# Side-chain swaps in a nanobody directed at an Olsenella DUF7674 protein

The target is a DUF7674 family protein from Olsenella, possibly a single domain of it: MLLEVFRSKESELNEGLLGSFPEIKSEFESYVSWQDGMETGAFLTYGDVFRSHVERALTTGDSVFHERTADFIENLFLTGDDYATSVVYVGVLEGLKADCDNEKVRAFLKPVTRKQFEELVY

The starting nanobody, numbered sequentially like the target, is: QVQLQESGGGLVQPGGSLRLSCAASGRTDGISSMSWFRQAPGKEREFVAVAIRSIGKTFYADSVQGRFTVSRDDAKNTVYLQMNSLKPEDTAVYYCAIYRRLGRGRGAQYWGQGTQVTVSA

The predicted pose of the binder on its target:
């Protein structure tokens, strides 16, 4: 018997996020509970839930969280998936550039991500 | 409150072209991305294309790469989708979407009502 589940790009990105950052699960589930659950738009989940955790980690100096973040988003860029790439730009990097100390953000990013962050026009 | 109005859909033969437009009105400050999605009967809505202001780049689903071109006119808050070399499998309702960054930790995504594209011999 073939057990196969078709997953949307949204579901794949949201599952990947929770797999890499299980500590955000409670906030994530609350955020999506009145929306589309795991199908909730990844611009929204990455922008509202994930990025807020990244921003708080900058404030508290949580370097371990930053390192995990840097690896996670670098790997998304390296997949070459156009939609995943757009989610990192729109959901994560634009907000970090607009709202955070850019030198601190730049310092924890990996090479591909750092280059893209520096090239944002914000 | 953002209102999105799609236009340009219709019936076209395989190999033909169509150009979709979507104008945003209302609160249009902070628009980051302008996107197209589509939904065929019996299928889930799927990403088609996105134009991102902050990096001046466009991205496409694999199924439309090389055939579709997304562009935006920020002065008019309008996004376009030029669809060339259309195939029957491109038949769907096409939805415009925008993402607005509202400030620290918040964003909103808005959807149009959709425009039908039918590709049939």
């Amino acid at each position: 018997m073939l057990l196969e589940v078709f997953r949307s790009k949204e579901s794949e990105l949201n599952e990947g996020l929770l797999g890499s950052f299980p500590e955000i699960k409670s906030e994530f589930e609350s955020y999506v509970s009145w929306q589309d659950g795991m199908e909730t738009g990844a611009f929204l989940t990455y922008g509202d839930v994930f990025r807020s955790h990244v921003e708080r980690a900058l404030t508290t100096g949580d370097s371990v969280f930053h390192e995990r973040t840097a690896d996670f988003i670098e790997n998304l860029f390296l997949t070459g998936d156009d939609y995943a790439t757009s989610v990192v730009y729109v959901g994560v990097l634009e907000g970090l550039k607009a709202d955070c100390d850019n030198e601190k953000v730049r310092a924890f990013l990996k090479p591909v991500t750092r280059k893209q962050f520096e090239e944002l026009v914000y | 409150q953002v209102q999105l109005q799609e236009s340009g859909g219709g019936l076209v033969q395989p190999g033909g072209s169509l150009r979709l437009s979507c104008a945003a009105s209302g609160r249009t400050d902070g628009i980051s991305s302008m996107s197209w999605f589509r939904q065929a009967p019996g299928k889930e809505r799927e990403f088609v294309a996105v134009a991102i202001r902050s990096i001046g780049k466009t991205f496409y689903a694999d199924s439309v790469q090389g055939r579709f071109t997304v562009s935006r006119d920020d002065a008019k808050n309008t996004v376009y989708l030029q669809m060339n070399s259309l195939k029957p499998e491109d038949t769907a309702v096409y939805y415009c979407a925008i993402y607005r960054r509202l400030g620290r930790g918040r964003g909103a995504q808005y959807w149009g009502q959709g425009t039908q594209v039918t590709v049939s011999a």

All structures and binding effects described here are computed predictions, not measurements.

(1) The first mutant, Ser33Lys, replaces a CDR1 serine that rests against the target's Val90. After this swap, the binder is predicted to hold the target far more loosely than the parent sequence does, and the parent is retained. The mutant has no reliable binding pose, so its contacts cannot be read. A long, charged side chain probably fits badly where a small one meets a nonpolar surface.

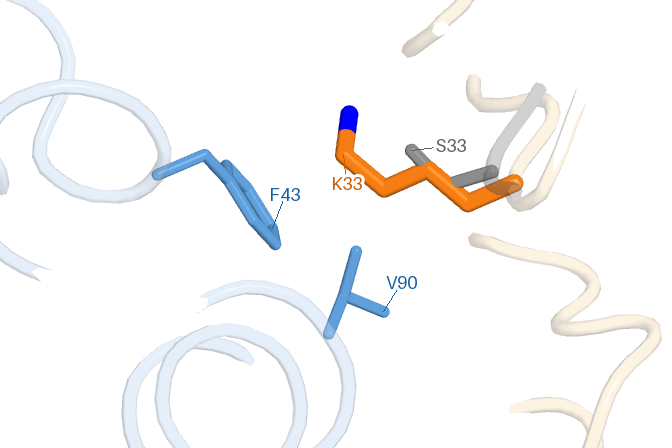
Ser33Lys beside the target's Phe43 and Val90, with the old side chain in gray, the new one in orange and target residues in blue. In every panel, a dashed line is a polar contact in that particular model; the text goes by what most predictions agree on, which may be fewer bonds.

(2) Lys57Arg alters a CDR2 residue that hydrogen-bonds to the target's Gln116. The mutant likely ranks alongside the parent sequence as a binder and is not kept. Arginine bonds to the target's Tyr89 instead, while the binder's Arg104 loses a hydrogen bond to the backbone of target Asp99. Either long, basic side chain seems able to find a polar partner here.

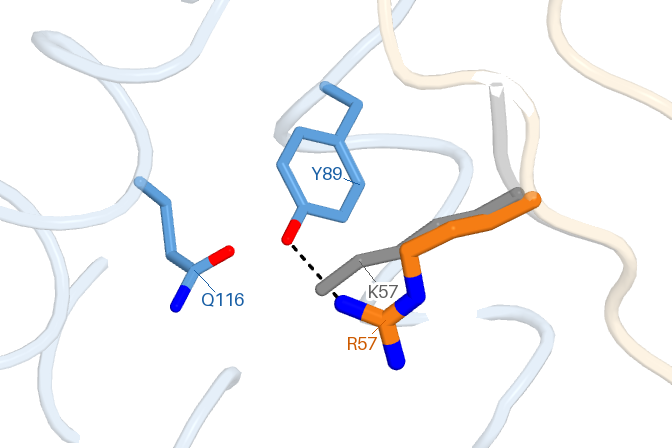
Ser-flanked CDR2 is not drawn in full in this close-up of Lys57Arg with the target's Tyr89 and Gln116.

(3) Ser54Arg replaces a CDR2 serine that packs against and hydrogen-bonds to the target's Glu94, and also pairs backbone to backbone with its Val121. The calculations indicate that the swap disfavors complex formation, so it is dropped. Arginine lies against the target's Glu94 and Tyr122, but both hydrogen bonds are gone. Elsewhere, binder Lys57 bonds to target Tyr89, and binder Arg101 approaches the like-charged target Arg51. Serine's short reach probably permits a close fit that an opposite charge to glutamate cannot replace.

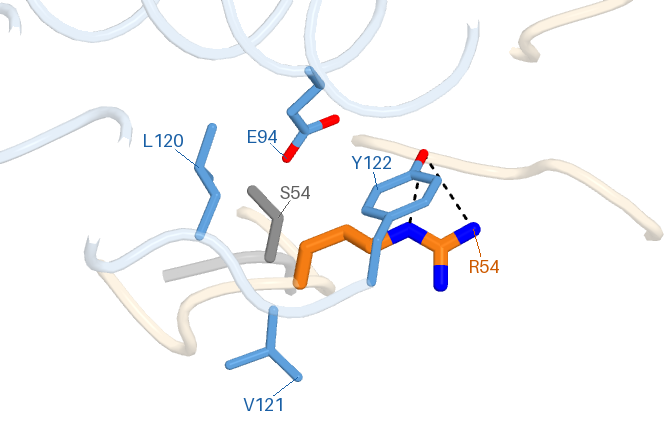
Ser54Arg with the target's Glu94, Leu120, Val121 and Tyr122.

(4) Leu102Arg changes a CDR3 residue with no lasting contact to the target. The binder is expected to bind about as tightly as before, and the parent sequence stands. Arginine also finds no steady partner, which probably explains the tolerance. Contacts appear from binder Phe37 to target Tyr83 and from binder Arg106 to target Asp48, and binder Arg101 nears target Arg51, with no evident net effect.

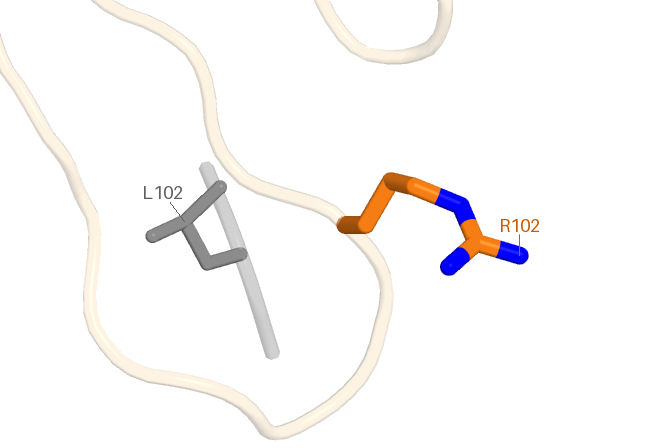
Leu102Arg, with no target residue near enough to be drawn.

(5) Ala108Ser adds a hydroxyl to a CDR3 residue that only grazes the target's Leu44. The predicted verdict on binding is favorable, and this mutant becomes the parent sequence. Serine makes the same marginal contact, while binder Phe37 meets target Tyr83 and binder Arg101 nears target Arg51. Both shifts also accompany the neutral Leu102Arg, so the contacts do not explain the gain.

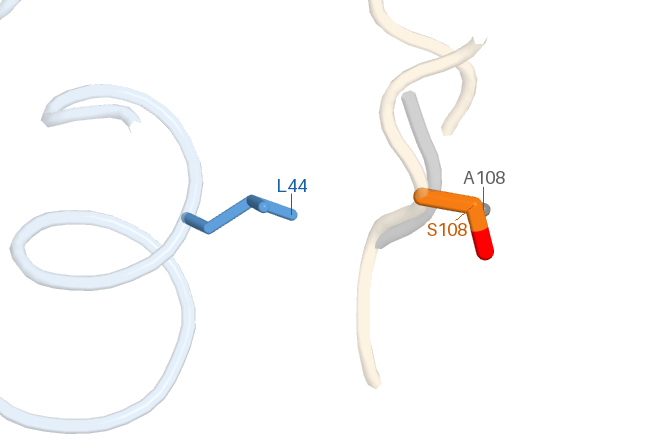
Ala108Ser beside the target's Leu44.

(6) Ile55Val shortens a CDR2 side chain lying against the target's Tyr89 and Leu120. The swap is computed to be binding-neutral and is not carried forward. Valine keeps both contacts, suggesting that this hydrophobic patch needs no more than a small branched group.

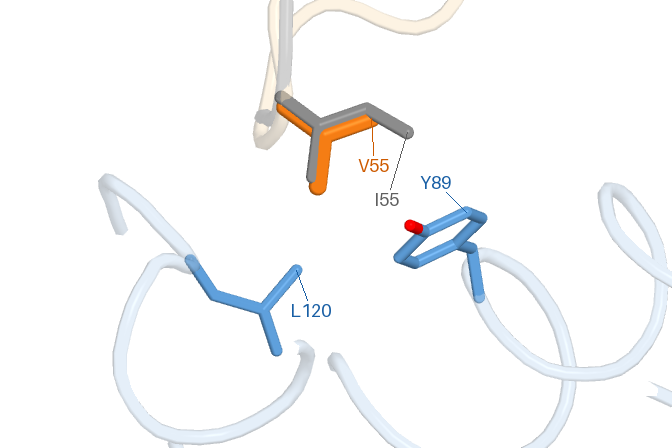
Ile55Val with the target's Tyr89 and Leu120.

(7) Tyr99Asn removes a CDR3 ring that spans the target's Phe43, Leu44 and Val90. The modelled binder holds on much more loosely than the parent sequence, which stays in place. Asparagine reaches only Phe43 of the three, and binder Ile55 loses contact with target Leu120. A short polar amide is probably a poor substitute for a broad aromatic face on this nonpolar surface.

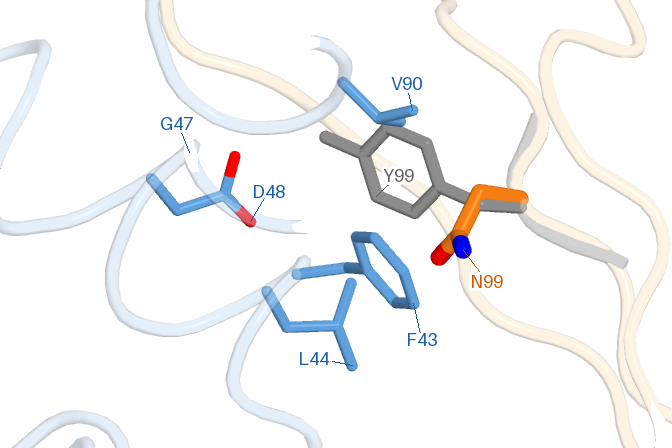
Tyr99Asn with the target's Phe43, Leu44, Gly47, Asp48 and Val90.

(8) Arg104Gly deletes a CDR3 side chain that leans on the target's Asp99. By prediction, the mutant ranks level with the parent sequence, and arginine is retained. Glycine hydrogen-bonds to the same aspartate through its backbone. Despite the opposite charges, the arginine side chain appears dispensable, perhaps because the main chain can supply a contact of its own.

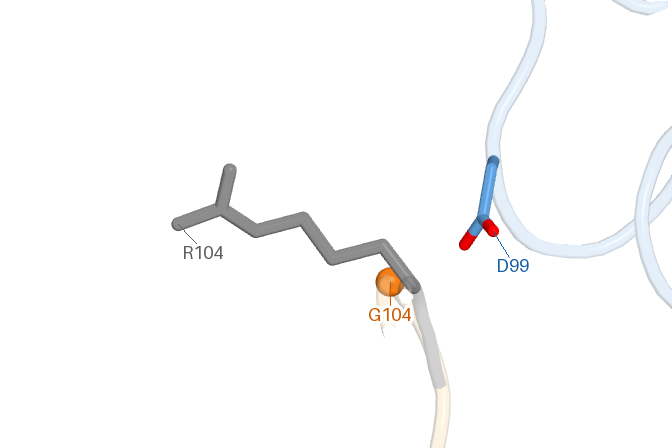
Arg104Gly beside the target's Asp99.

(9) Ile52Val trims a CDR2 residue that sits against Ser86, Tyr89 and Val90 on a target helix. The calculations indicate that the swap favors complex formation, and it joins Ala108Ser in the parent sequence. Of those three partners, valine retains only Val90. Lost contacts do not in themselves account for a gain, but isoleucine may be slightly too large to let the surrounding residues settle against the helix.

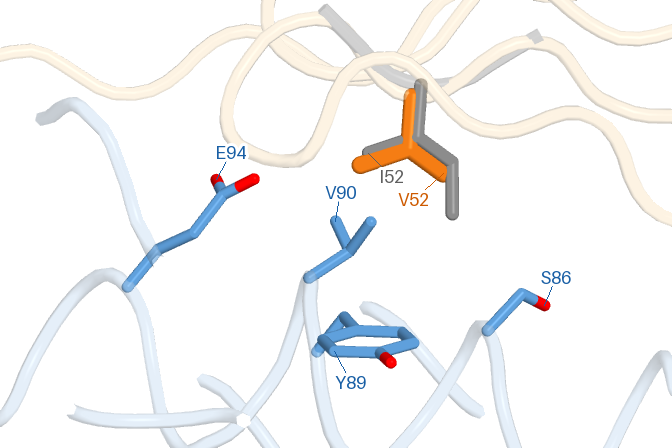
Ile52Val with the target's Ser86, Tyr89, Val90 and Glu94.

(10) Gln109Lys places a positive charge on a CDR3 residue that packs against the target's Leu44. The binder is expected to bind far less tightly, and the swap is discarded. Lysine still touches that leucine, but binder Ser33 loses the contact it makes with target Phe43 in the parent sequence. Glutamine's length and neutral amide may suit this hydrophobic edge particularly well, although the contact changes are small for so large a loss.

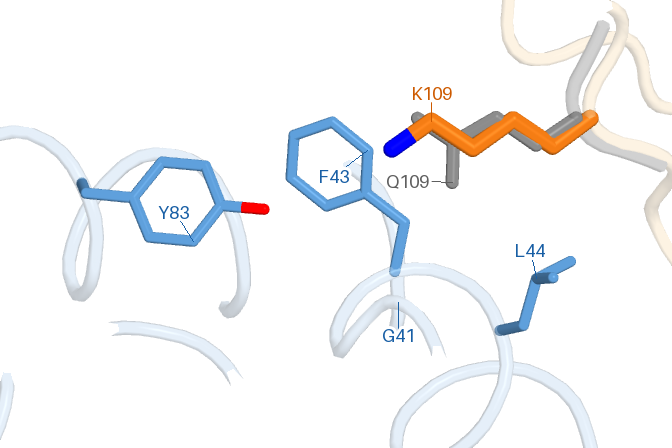
Gln109Lys with the target's Gly41, Phe43, Leu44 and Tyr83.

(11) Gln109Tyr exchanges the same glutamine, still resting on the target's Leu44, for an aromatic ring. The computed verdict on binding is strongly unfavorable, so glutamine stays. Tyrosine touches the target's Phe43 as well as Leu44, yet the added contact brings no benefit. Since a charged and an uncharged replacement both fare badly, the position probably depends on glutamine's particular size and shape.

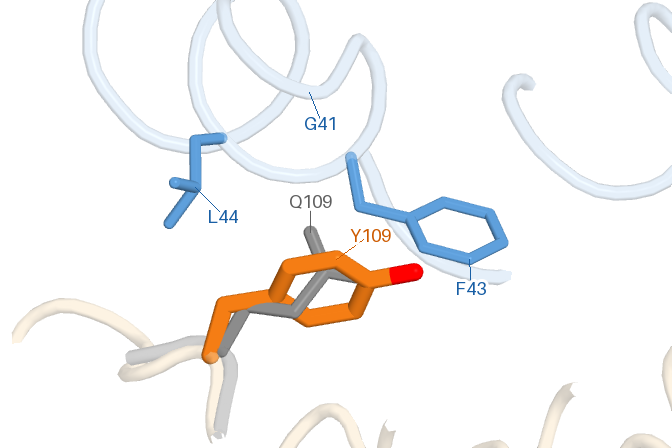
Gln109Tyr with the target's Gly41, Phe43 and Leu44.

(12) Ser108Thr adds a methyl group to the CDR3 serine that brushes the target's Leu44. The swap is predicted to be neutral for binding, and the parent sequence is unchanged. Threonine makes equally little contact, and binder Ser33 slips away from target Phe43. Both hydroxyl-bearing residues thus seem preferable to alanine, possibly through an effect on the loop itself.

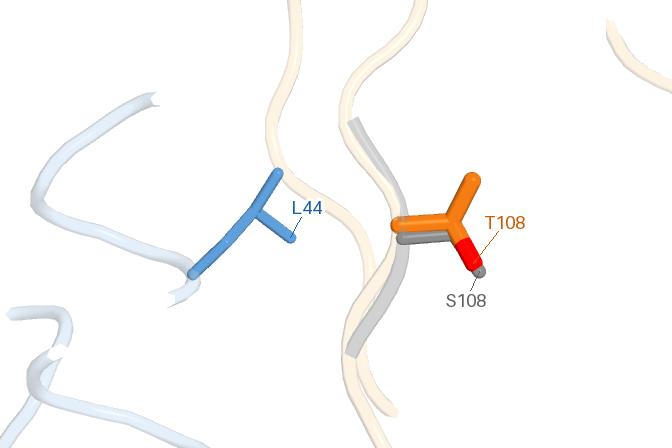
Ser108Thr beside the target's Leu44.

(13) Gly103Arg introduces a long side chain where CDR3 makes only glancing contact with the target's Asp99. The binder is predicted to hold the target more tightly than the parent sequence does, and the swap is carried forward. Arginine hydrogen-bonds to the backbone of the target's Ala98 and packs against that residue and Tyr122. Binder Arg101 also settles against target Arg51, and the backbone of binder Arg104 bonds to target Asp99. The gain probably reflects arginine's reach, its stem providing packing surface and its tip a hydrogen-bond donor.

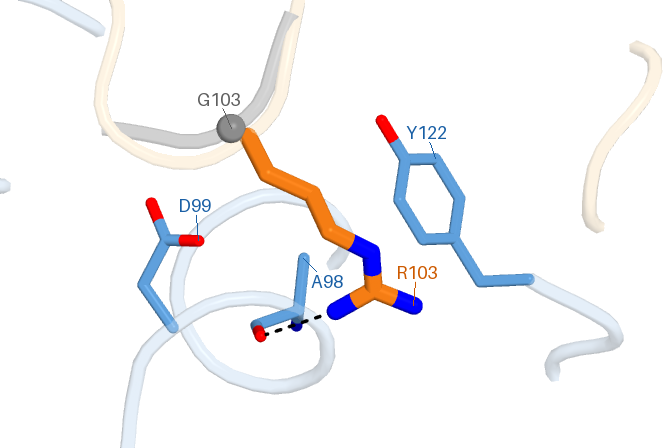
Gly103Arg with the target's Ala98, Asp99 and Tyr122.

(14) Ser33Glu puts an acid in place of the CDR1 serine, which now touches the target's Phe43 and Val90. The mutant likely ranks below the parent sequence as a binder and is set aside. Glutamate keeps both contacts, while binder Ile55 loses one with target Glu119. Taken with Ser33Lys, this suggests that the nonpolar site resists a larger side chain of either charge.

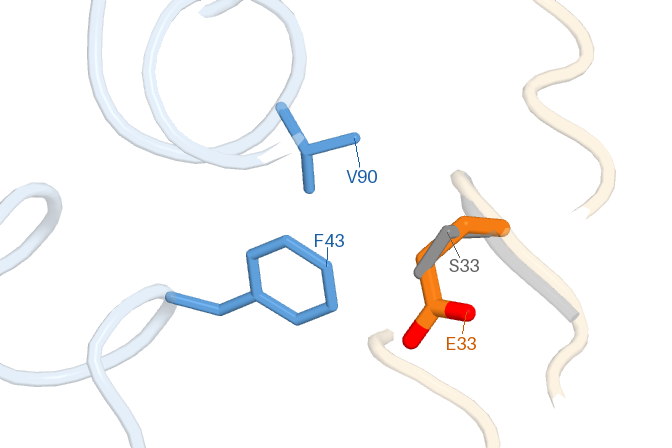
Ser33Glu with the target's Phe43 and Val90.

(15) Tyr99Val substitutes a small hydrophobic residue for the CDR3 ring covering the target's Phe43, Leu44 and Val90. The calculations indicate that it strongly disfavors complex formation, and tyrosine is kept. Valine misses Leu44 of the target, and binder Ile55 parts from target Glu119. Binder Arg101 gives up its packing on target Arg51 and its salt bridge to target Asp99, bonding instead to the backbone of target Val90. Valine is probably too small to fill the site and support the neighboring contacts.

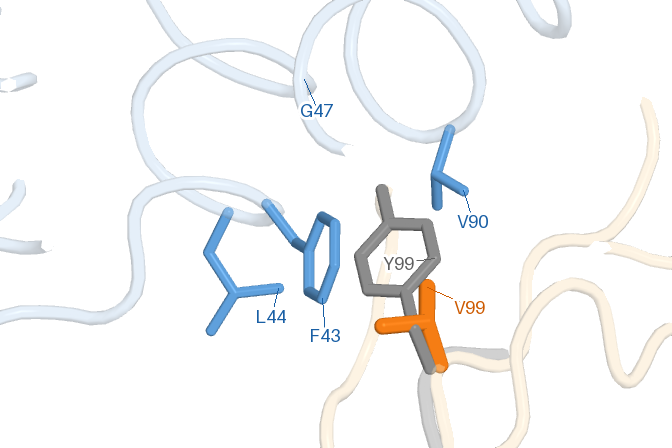
Tyr99Val with the target's Phe43, Leu44, Gly47 and Val90.

(16) Tyr99Met puts a long, flexible, nonpolar chain in place of that tyrosine against the target's Phe43, Leu44 and Val90. The binder is expected to bind much less tightly, and the parent sequence stands. Methionine reaches all three residues, although binder Arg101 no longer packs on target Arg51. Touching the same partners appears insufficient: asparagine, valine and methionine all lack tyrosine's rigid ring and its hydroxyl, either of which may matter.

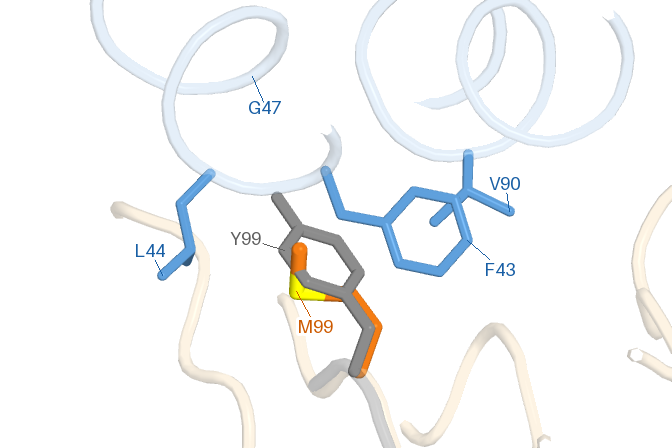
Tyr99Met with the target's Phe43, Leu44, Gly47 and Val90.

(17) Ser35Asp brings a negative charge to a CDR1 position that scarcely reaches the target's Phe43. The predicted verdict on binding is neutral, and the swap is not adopted. Aspartate remains just as peripheral, which may be why a charge is tolerated here but not at binder position 33.

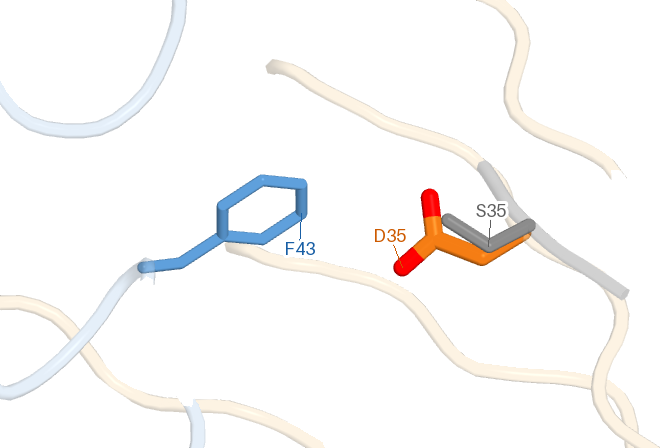
Ser35Asp beside the target's Phe43.

The best design, Ile52Val/Gly103Arg/Ala108Ser, has a confidently modelled interface and is predicted to bind far better than the starting nanobody: QVQLQESGGGLVQPGGSLRLSCAASGRTDGISSMSWFRQAPGKEREFVAVAVRSIGKTFYADSVQGRFTVSRDDAKNTVYLQMNSLKPEDTAVYYCAIYRRLRRGRGSQYWGQGTQVTVSA

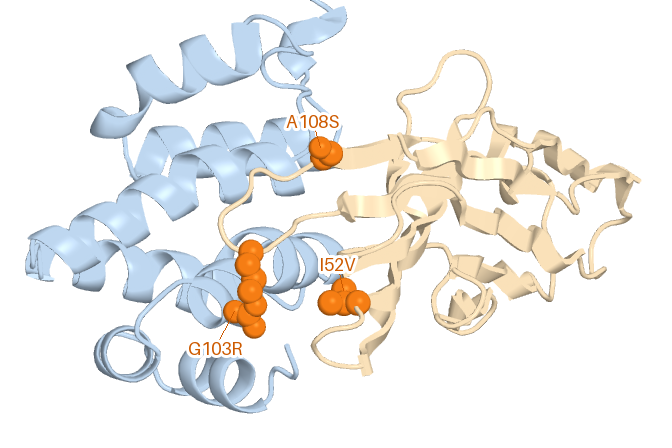
The whole complex, with the target in pale blue, the binder in pale orange and the side chains that differ from the start as orange spheres.

The predictions favor a binder that fits closely over the target's hydrophobic Phe43, Leu44 and Val90. On the binder, this calls for tyrosine at 99, glutamine at 109, a small uncharged residue at 33 and valine in preference to isoleucine at 52. Beside this core, binder Ser54 supplies hydrogen bonds to the target's Glu94 and Val121, and either isoleucine or valine at 55 covers its Tyr89 and Leu120. Binder Phe47 and Phe59 also pack along the target's helix from Asp82 to Tyr89, though neither is varied here.

Toward the edge of the interface, the predictions favor arginine at binder position 103, reaching the target's Ala98 and Tyr122, and serine or threonine at 108. Binder positions 35, 57, 102 and 104 each tolerate the one swap tried. The changes to avoid are long charged side chains at 33 or 54, lysine or tyrosine at 109, and loss of the tyrosine at 99, even when the replacement touches the same target residues.